# Designing a minibinder against a nucleotidyltransferase domain-containing protein

The target is a nucleotidyltransferase domain-containing protein with this sequence: MKKEITSKETTVENLKKKLSSRNEIIFSYIHGSFLDNYPFHDIDIAVYVDQEKIISQKAFDYSFQLSLDLSKETGFEIDIQIMNYAPLGFRHSVLKNGILLFSKNEKLRLDLIENISLEYIDFYELSLQYIHDVVS

The starting minibinder is: MTRAEKAEAQIEDLPRQAVATIKRLNRKIAEAVRRYGPDSPEAKEYRRQVPIAERRYLKYLAQWYDHLGRPFPADESLERLRRATQ

In silico complex, binder last:
């Protein structure tokens, strides 16, 4: 237990270093039920990539190979998912509930968070406008 | 096309990409068996990767079902995947 917990913490710091060294990865989060759940499980990581470097058609093979490489290096099952191409619900959950590992571009990250929130706000405002117009 | 619609359209490719990768892994297994033998390190490594790719397929497909508000039929999806790729 003690050795395994220490190994997980060291593994997370190692993953942060390895992922941040990659030019194509802009920011990354840990998500899912990492560390708090029993029994033991994967380390789930979401990455936001430069879409000019990792296009959607290559996304699966990139994340699959990266997951395999990091799992071999760390001895834990590492699950990398590219959040750029994930559904809105997943992206929202990662950004709201995940733990930020690192970010190379805080403006981009904060703009993305705002855009997800604004989609709800835009819908709400349009609904309010409709209600007011229909009574007139 | 809205921002949401553009983002959502992209997820349709990820499960299909997983299927293609699994098919490629099965071809690599067959080639490694022929070239190096059924118990070779090469064949064992590709064989090990298949269930990992299958779990990724299920994960991405489940995210699509969650987005659409539909319950995810995990067992049926895995059975269909295995039939289509084996």

Every structure and outcome here is a computed prediction, untested by experiment.

## Along the binder's second helix

What happens when the binder takes Lys28→Asp, Tyr36→His, Gln49→Arg and Tyr60→Phe together? Lys28 and Tyr36 have no lasting contact with the target, while Gln49 rests on target Leu68 and Tyr60 lies against target Phe60 and Gln81.

The combination is expected to hurt, so the starting design remains the running best. The new residues at 49 and 60 keep the same partners, but binder Arg56 trades its hydrogen bond to the backbone of target Ile78 for one to Ser63. No single substitution can be blamed.

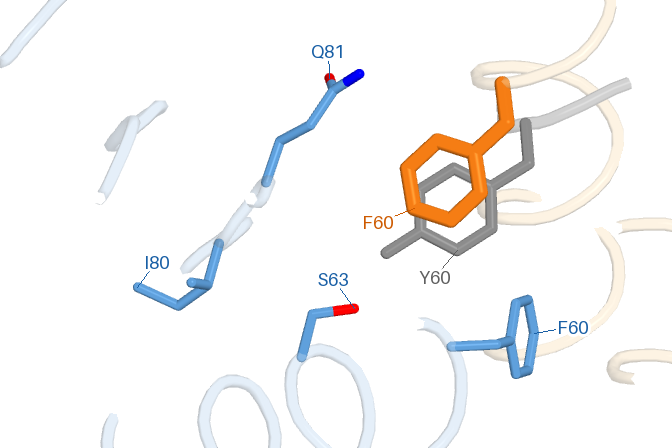
Binder Tyr60→Phe near target Phe60 and Gln81, with the old side chain gray, the new one orange and target residues blue. Each close-up shows one of several predicted models, with close polar atoms joined by dashes; the text goes by what most predictions agree on, which may be fewer bonds.

How about Gln49→Val with Arg55→Tyr? Binder Gln49 touches target Leu68, and Arg55 forms a salt bridge with target Glu77.

This pair is expected to hurt badly and is dropped. The binder can no longer be placed reliably on the target. Losing the charge pair may contribute, though its effect cannot be separated from the valine's.

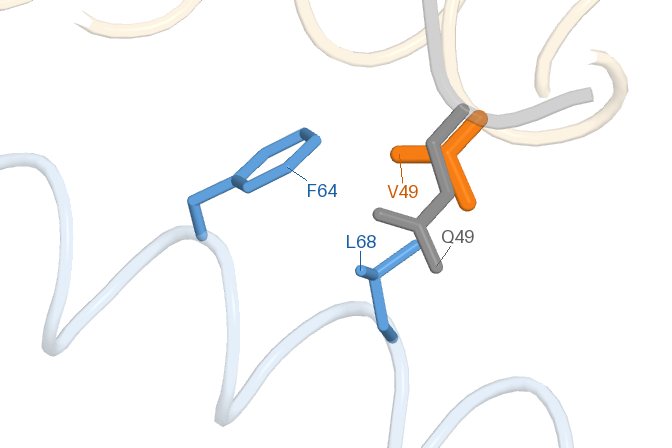
Binder Gln49→Val, overlaid on the earlier design's pose, beside target Phe64 and Leu68.

What do Tyr60→Gln and Arg70→Leu do? The binder's tyrosine leans on target Phe60 and Gln81, whereas Arg70 sits in a loop without a regular partner on the target.

Together they are expected to help, and this variant becomes the running best. Gln60 keeps only the contact with target Gln81, and Leu70 stays out of the interface. The binder shifts, bringing its Gln10 onto target Pro87, its Asp13 into a hydrogen bond with target Ser56, and its Arg56 from target Phe60 over to Phe64. Removing the bulky ring may allow a better fit, although the loop substitution could also play a part.

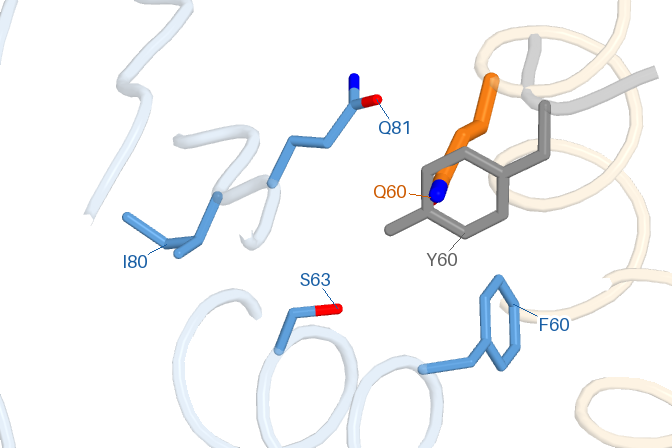
Binder Tyr60→Gln with target Phe60, Ser63, Ile80 and Gln81.

## Around the target's Phe60 and Phe64, and a binder loop

How does Ala53→Val fare? This alanine on the binder's second helix sets its methyl group against target Phe64.

The substitution is expected to hurt, and alanine stays. Valine reaches both target Phe60 and Phe64, while neighboring binder Ile52 loses touch with target Leu68. A branched side chain probably crowds a spot where the helices pass close together, so touching more of the target need not mean fitting it better.

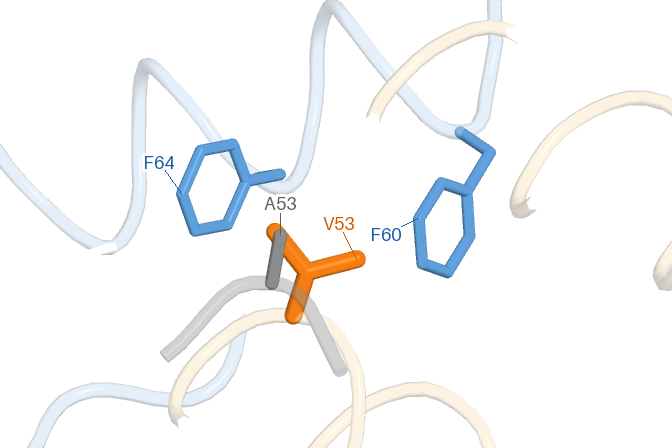
Binder Ala53→Val beside target Phe60 and Phe64.

Does Pro71→Ala matter? The proline lies in a binder loop and makes no consistent contact with the target.

It is expected to make little difference and is not kept. Alanine does not engage the target either, and the result suggests that the interface does not depend on proline's rigidity here.

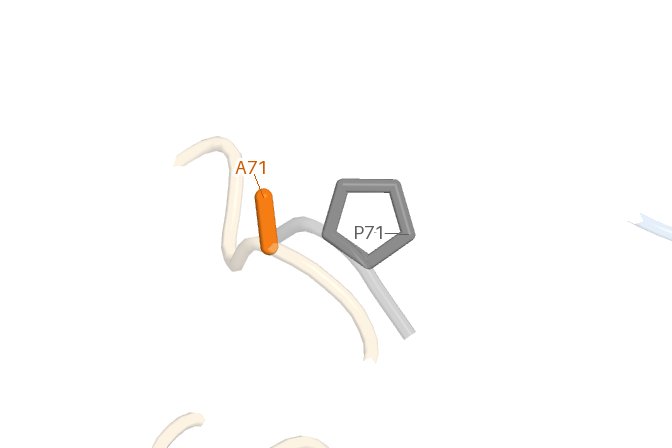
Binder Pro71→Ala, with no target residue near enough to draw.

What comes of Gln17→Tyr and Arg24→His, both on the binder's first helix? Gln17 hydrogen-bonds to the target backbone at Ser56, Ala59 and Phe60 and nestles against Gln57 and Phe60. Arg24 makes a salt bridge with target Asp61.

The variant is expected to hurt a great deal and is set aside. Tyr17 touches target Ser56 and Gln57 but makes none of those hydrogen bonds, His24 has no steady partner, and binder Asp13 lets go of target Ser56. The likely cost is polar anchoring: tyrosine cannot mimic glutamine's amide, and histidine is shorter than arginine and mostly uncharged.

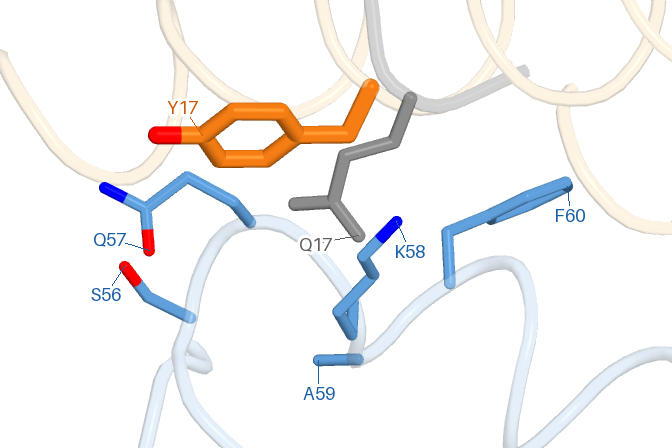
Binder Gln17→Tyr against the target stretch from Ser56 to Phe60.

What if Asn26→Tyr is paired with Ile52→Leu? Asn26, on the binder's first helix, is outside the interface, while Ile52, on the second, lies across target Phe64 and Leu68.

This is expected to neither help nor hurt, leaving the running best in place. Tyr26 finds no partner and Leu52 retains only target Phe64, while elsewhere the binder's own Leu68 meets target Phe123. Leucine seems to be an adequate hydrophobic stand-in.

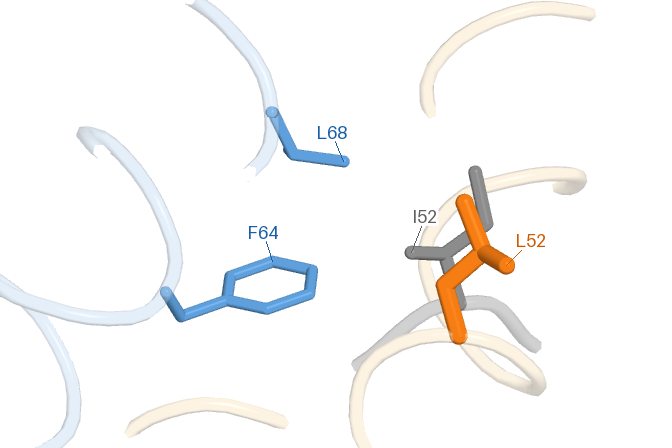
Binder Ile52→Leu next to target Phe64 and Leu68.

How does the binder respond to Ala18→Leu, Leu25→Ala, Ile52→Leu and Arg56→Thr at once? On its first helix, Ala18 touches target Phe60 and Leu25 touches target Phe64. On its second, Ile52 covers target Phe64 and Leu68. Binder Arg56 lies along target Phe64 and Ser67, hydrogen-bonds to Ser63, Ser67 and the Ile80 backbone, and pairs with Asp79.

These substitutions are expected to hurt severely, and none is carried forward. No dependable arrangement of the complex emerges. Threonine lacks arginine's reach and charge, and the first-helix substitutions may crowd one target phenylalanine while uncovering the other, but their shares of the damage are unknown.

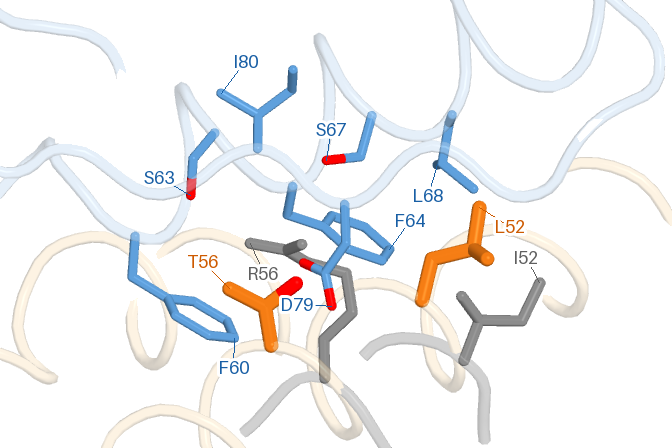
Binder Arg56→Thr and Ile52→Leu, overlaid on the earlier design's pose, near target Phe64, Ser67, Leu68 and Asp79.

What does Ile52→Met do alone? The binder's branched isoleucine sits on target Phe64 and Leu68.

Essentially no change is expected, and isoleucine is retained. Methionine touches the same residues, so a flexible hydrophobic chain apparently covers this patch about as well.

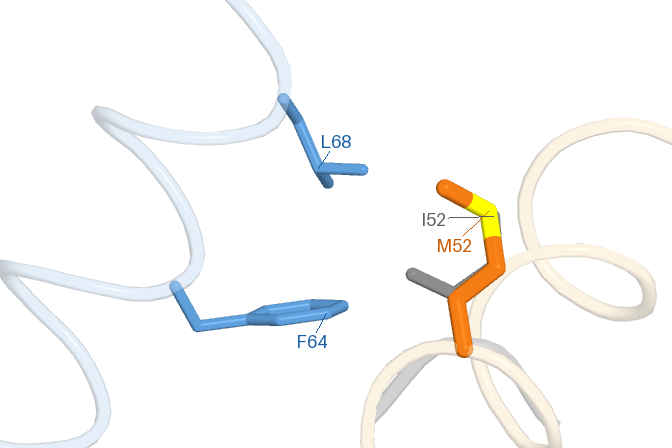
Binder Ile52→Met with target Phe64 and Leu68.

And Arg24→Val by itself? This is the binder arginine that pairs with target Asp61.

The swap is expected to hurt, so arginine remains. Valine makes no lasting contact, and other contacts fall away too: binder Gln10 with target Pro87, binder Asp13 with target Ser56, and the packing of binder Trp64 against target Gln81. The salt bridge may help hold the whole binder in position, which would also fit the earlier histidine variant.

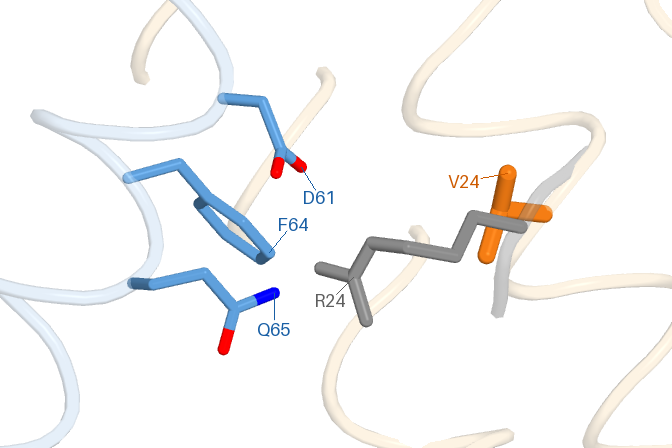
Binder Arg24→Val near target Asp61, Phe64 and Gln65.

Where do Gln17→His, Ile52→Phe, Trp64→Gln and His67→Leu lead? Binder Gln17 bonds to the target backbone, and Ile52 meets target Phe64 and Leu68. Farther along the second helix, Trp64 hydrogen-bonds to target Gln81 and presses against it, Ala86 and Pro87, while His67 rests on target Gly89 and Phe90.

The set is expected to hurt heavily and is discarded. The binder's position becomes too uncertain to read new contacts. Disturbing several parts of the interface at once may be responsible, but no one substitution is isolated.

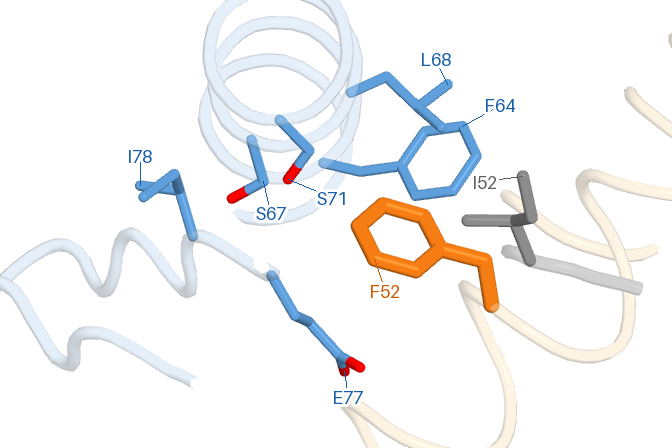
Binder Ile52→Phe among target Phe64, Ser67, Leu68 and Ile78.

What is the effect of Ile52→Leu with no companions? Once again the binder's isoleucine starts out against target Phe64 and Leu68.

The expected effect is neutral, and the running best stands. Leucine holds on to target Phe64 and gives up Leu68, suggesting that the latter contact is dispensable from this position.

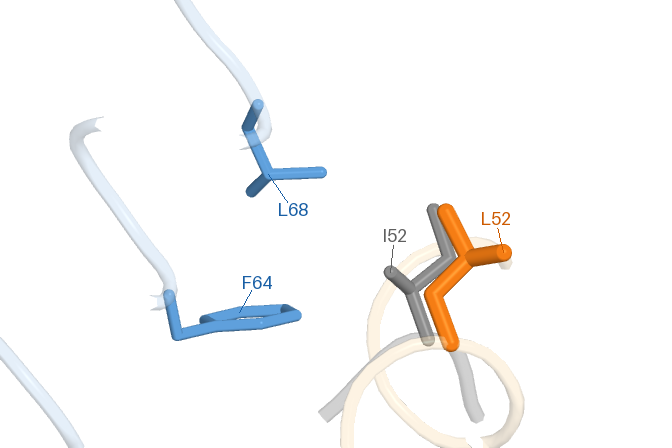
Binder Ile52→Leu beside target Phe64 and Leu68.

What about Arg3→Lys with Ala53→Lys? Arg3, early in the binder's first helix, has no stable target contact in the running best, and Ala53 faces target Phe64.

This variant is expected to hurt sharply and is not adopted. It yields no trustworthy placement on the target. Lys53 is the likelier cause, since it puts a long, charged chain beside an aromatic ring at a site where even valine is unfavorable.

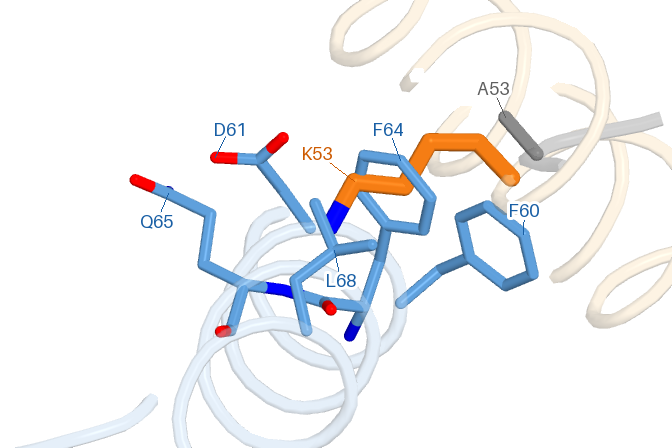
Binder Ala53→Lys, overlaid on the earlier design's pose, near target Phe60, Asp61 and Phe64.

## Along the target helix from Ser56 to Lys72

What follows from Asp13→Glu, Arg27→Leu, Pro71→Ala and Ser77→Arg? Only binder Asp13 steadily engages the target, through a hydrogen bond to Ser56. Arg27 is on the binder's first helix, Pro71 in a loop and Ser77 on the third helix.

The group is expected to help, and all four enter the running best. Glu13 only grazes target Ser56 and Gln57, and the others remain outside the interface, so the contacts do not explain the gain.

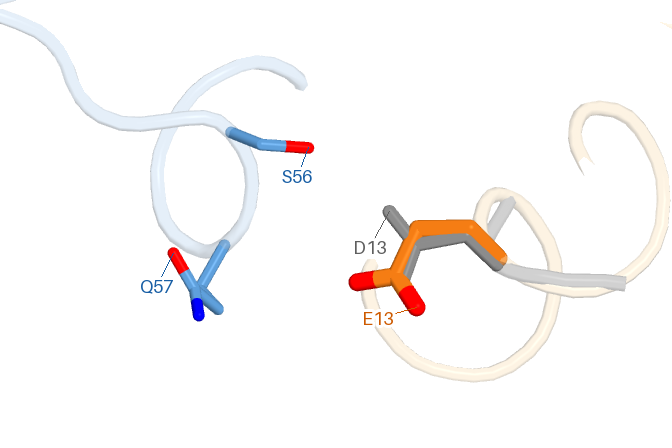
Binder Asp13→Glu near target Ser56 and Gln57.

How does Tyr57→Leu play out? This tyrosine on the binder's second helix lies against target Phe60.

Leucine is expected to help and joins the running best. It touches the same phenylalanine, and because it comes alone, the credit is its own. A smaller, purely hydrophobic side chain may fit against that ring more comfortably.

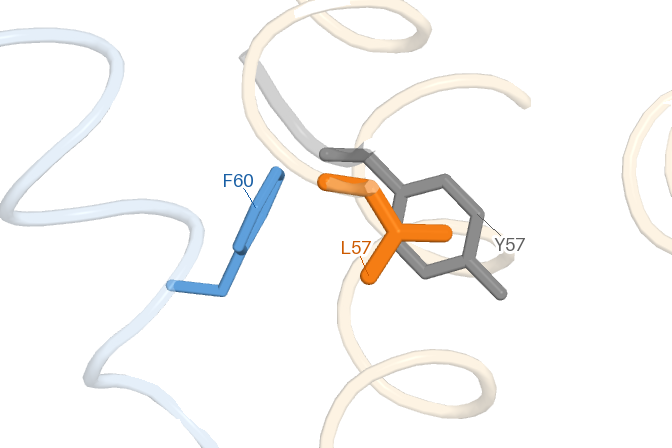
Binder Tyr57→Leu beside target Phe60.

What happens with Leu25→Arg and Glu45→Arg? Binder Leu25 touches target Phe64, and Glu45, on the second helix, forms a salt bridge with target Lys72.

The pair is expected to hurt greatly and is left behind. The complex has no reliably predicted geometry. Either substitution could be at fault, as one brings charge to a hydrophobic patch and the other turns attraction to a lysine into likely repulsion.

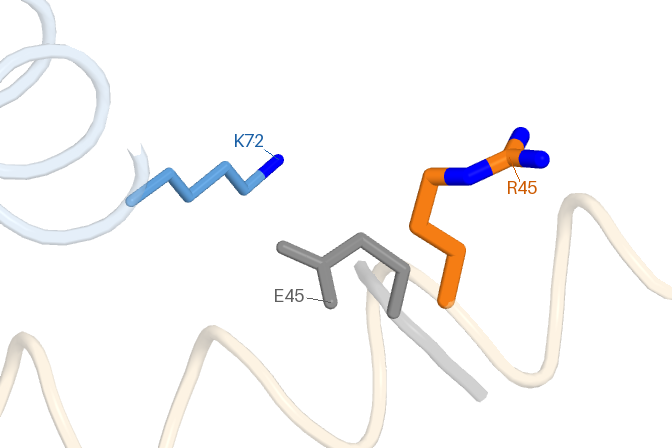
Binder Glu45→Arg, overlaid on the earlier design's pose, with target Lys72.

## What this target wants from a binder

The overall best design carries Asp13→Glu, Arg27→Leu, Tyr57→Leu, Tyr60→Gln, Arg70→Leu, Pro71→Ala and Ser77→Arg. Together these are expected to help greatly relative to the start, and the interface is predicted with confidence.

Its sequence is: MTRAEKAEAQIEELPRQAVATIKRLNLKIAEAVRRYGPDSPEAKEYRRQVPIAERRLLKQLAQWYDHLGLAFPADERLERLRRATQ

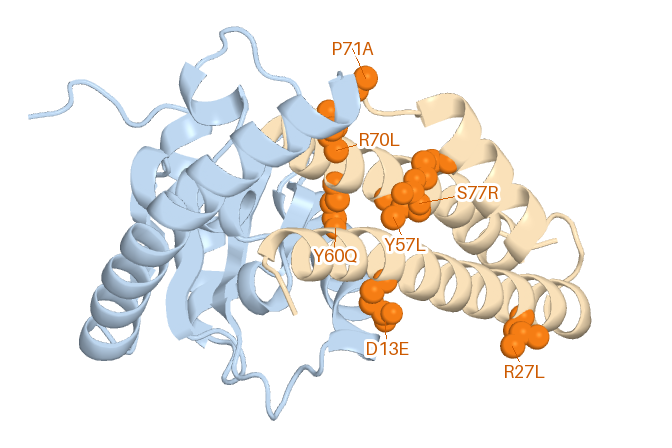
The whole final complex, with the target pale blue, the binder pale orange and side chains that differ from the start as orange spheres.

The predictions favor a snug, largely hydrophobic surface over target Phe60, Phe64 and Leu68. The binder supplies small alanines at 18 and 53, threonine at 21, and leucines at 25 and 57. Position 52 accepts isoleucine, leucine or methionine about equally.

Around that patch, they favor polar side chains with the reach and charge to match their partners. Binder Gln17 bonds to the target backbone, Arg24 pairs with target Asp61, Glu45 with target Lys72, and Arg56 with target Asp79, while Lys59 meets target Asp42, Asp44 and Asp79. Of these, only Arg24 is tested alone. Toward the end of the second helix, the favored design sets glutamines at 60 and 63 against target Gln81, and the rings of Trp64 and His67 against the target's Ala86 to Phe90 stretch.

The predictions argue most directly against enlarging binder Ala53 or giving up the Arg24 salt bridge. With less certainty, because the substitutions come in groups, they also discourage rings at 17, a short side chain at 56, charge at 25, a positive residue at 45, and replacing Gln49 and Arg55 together.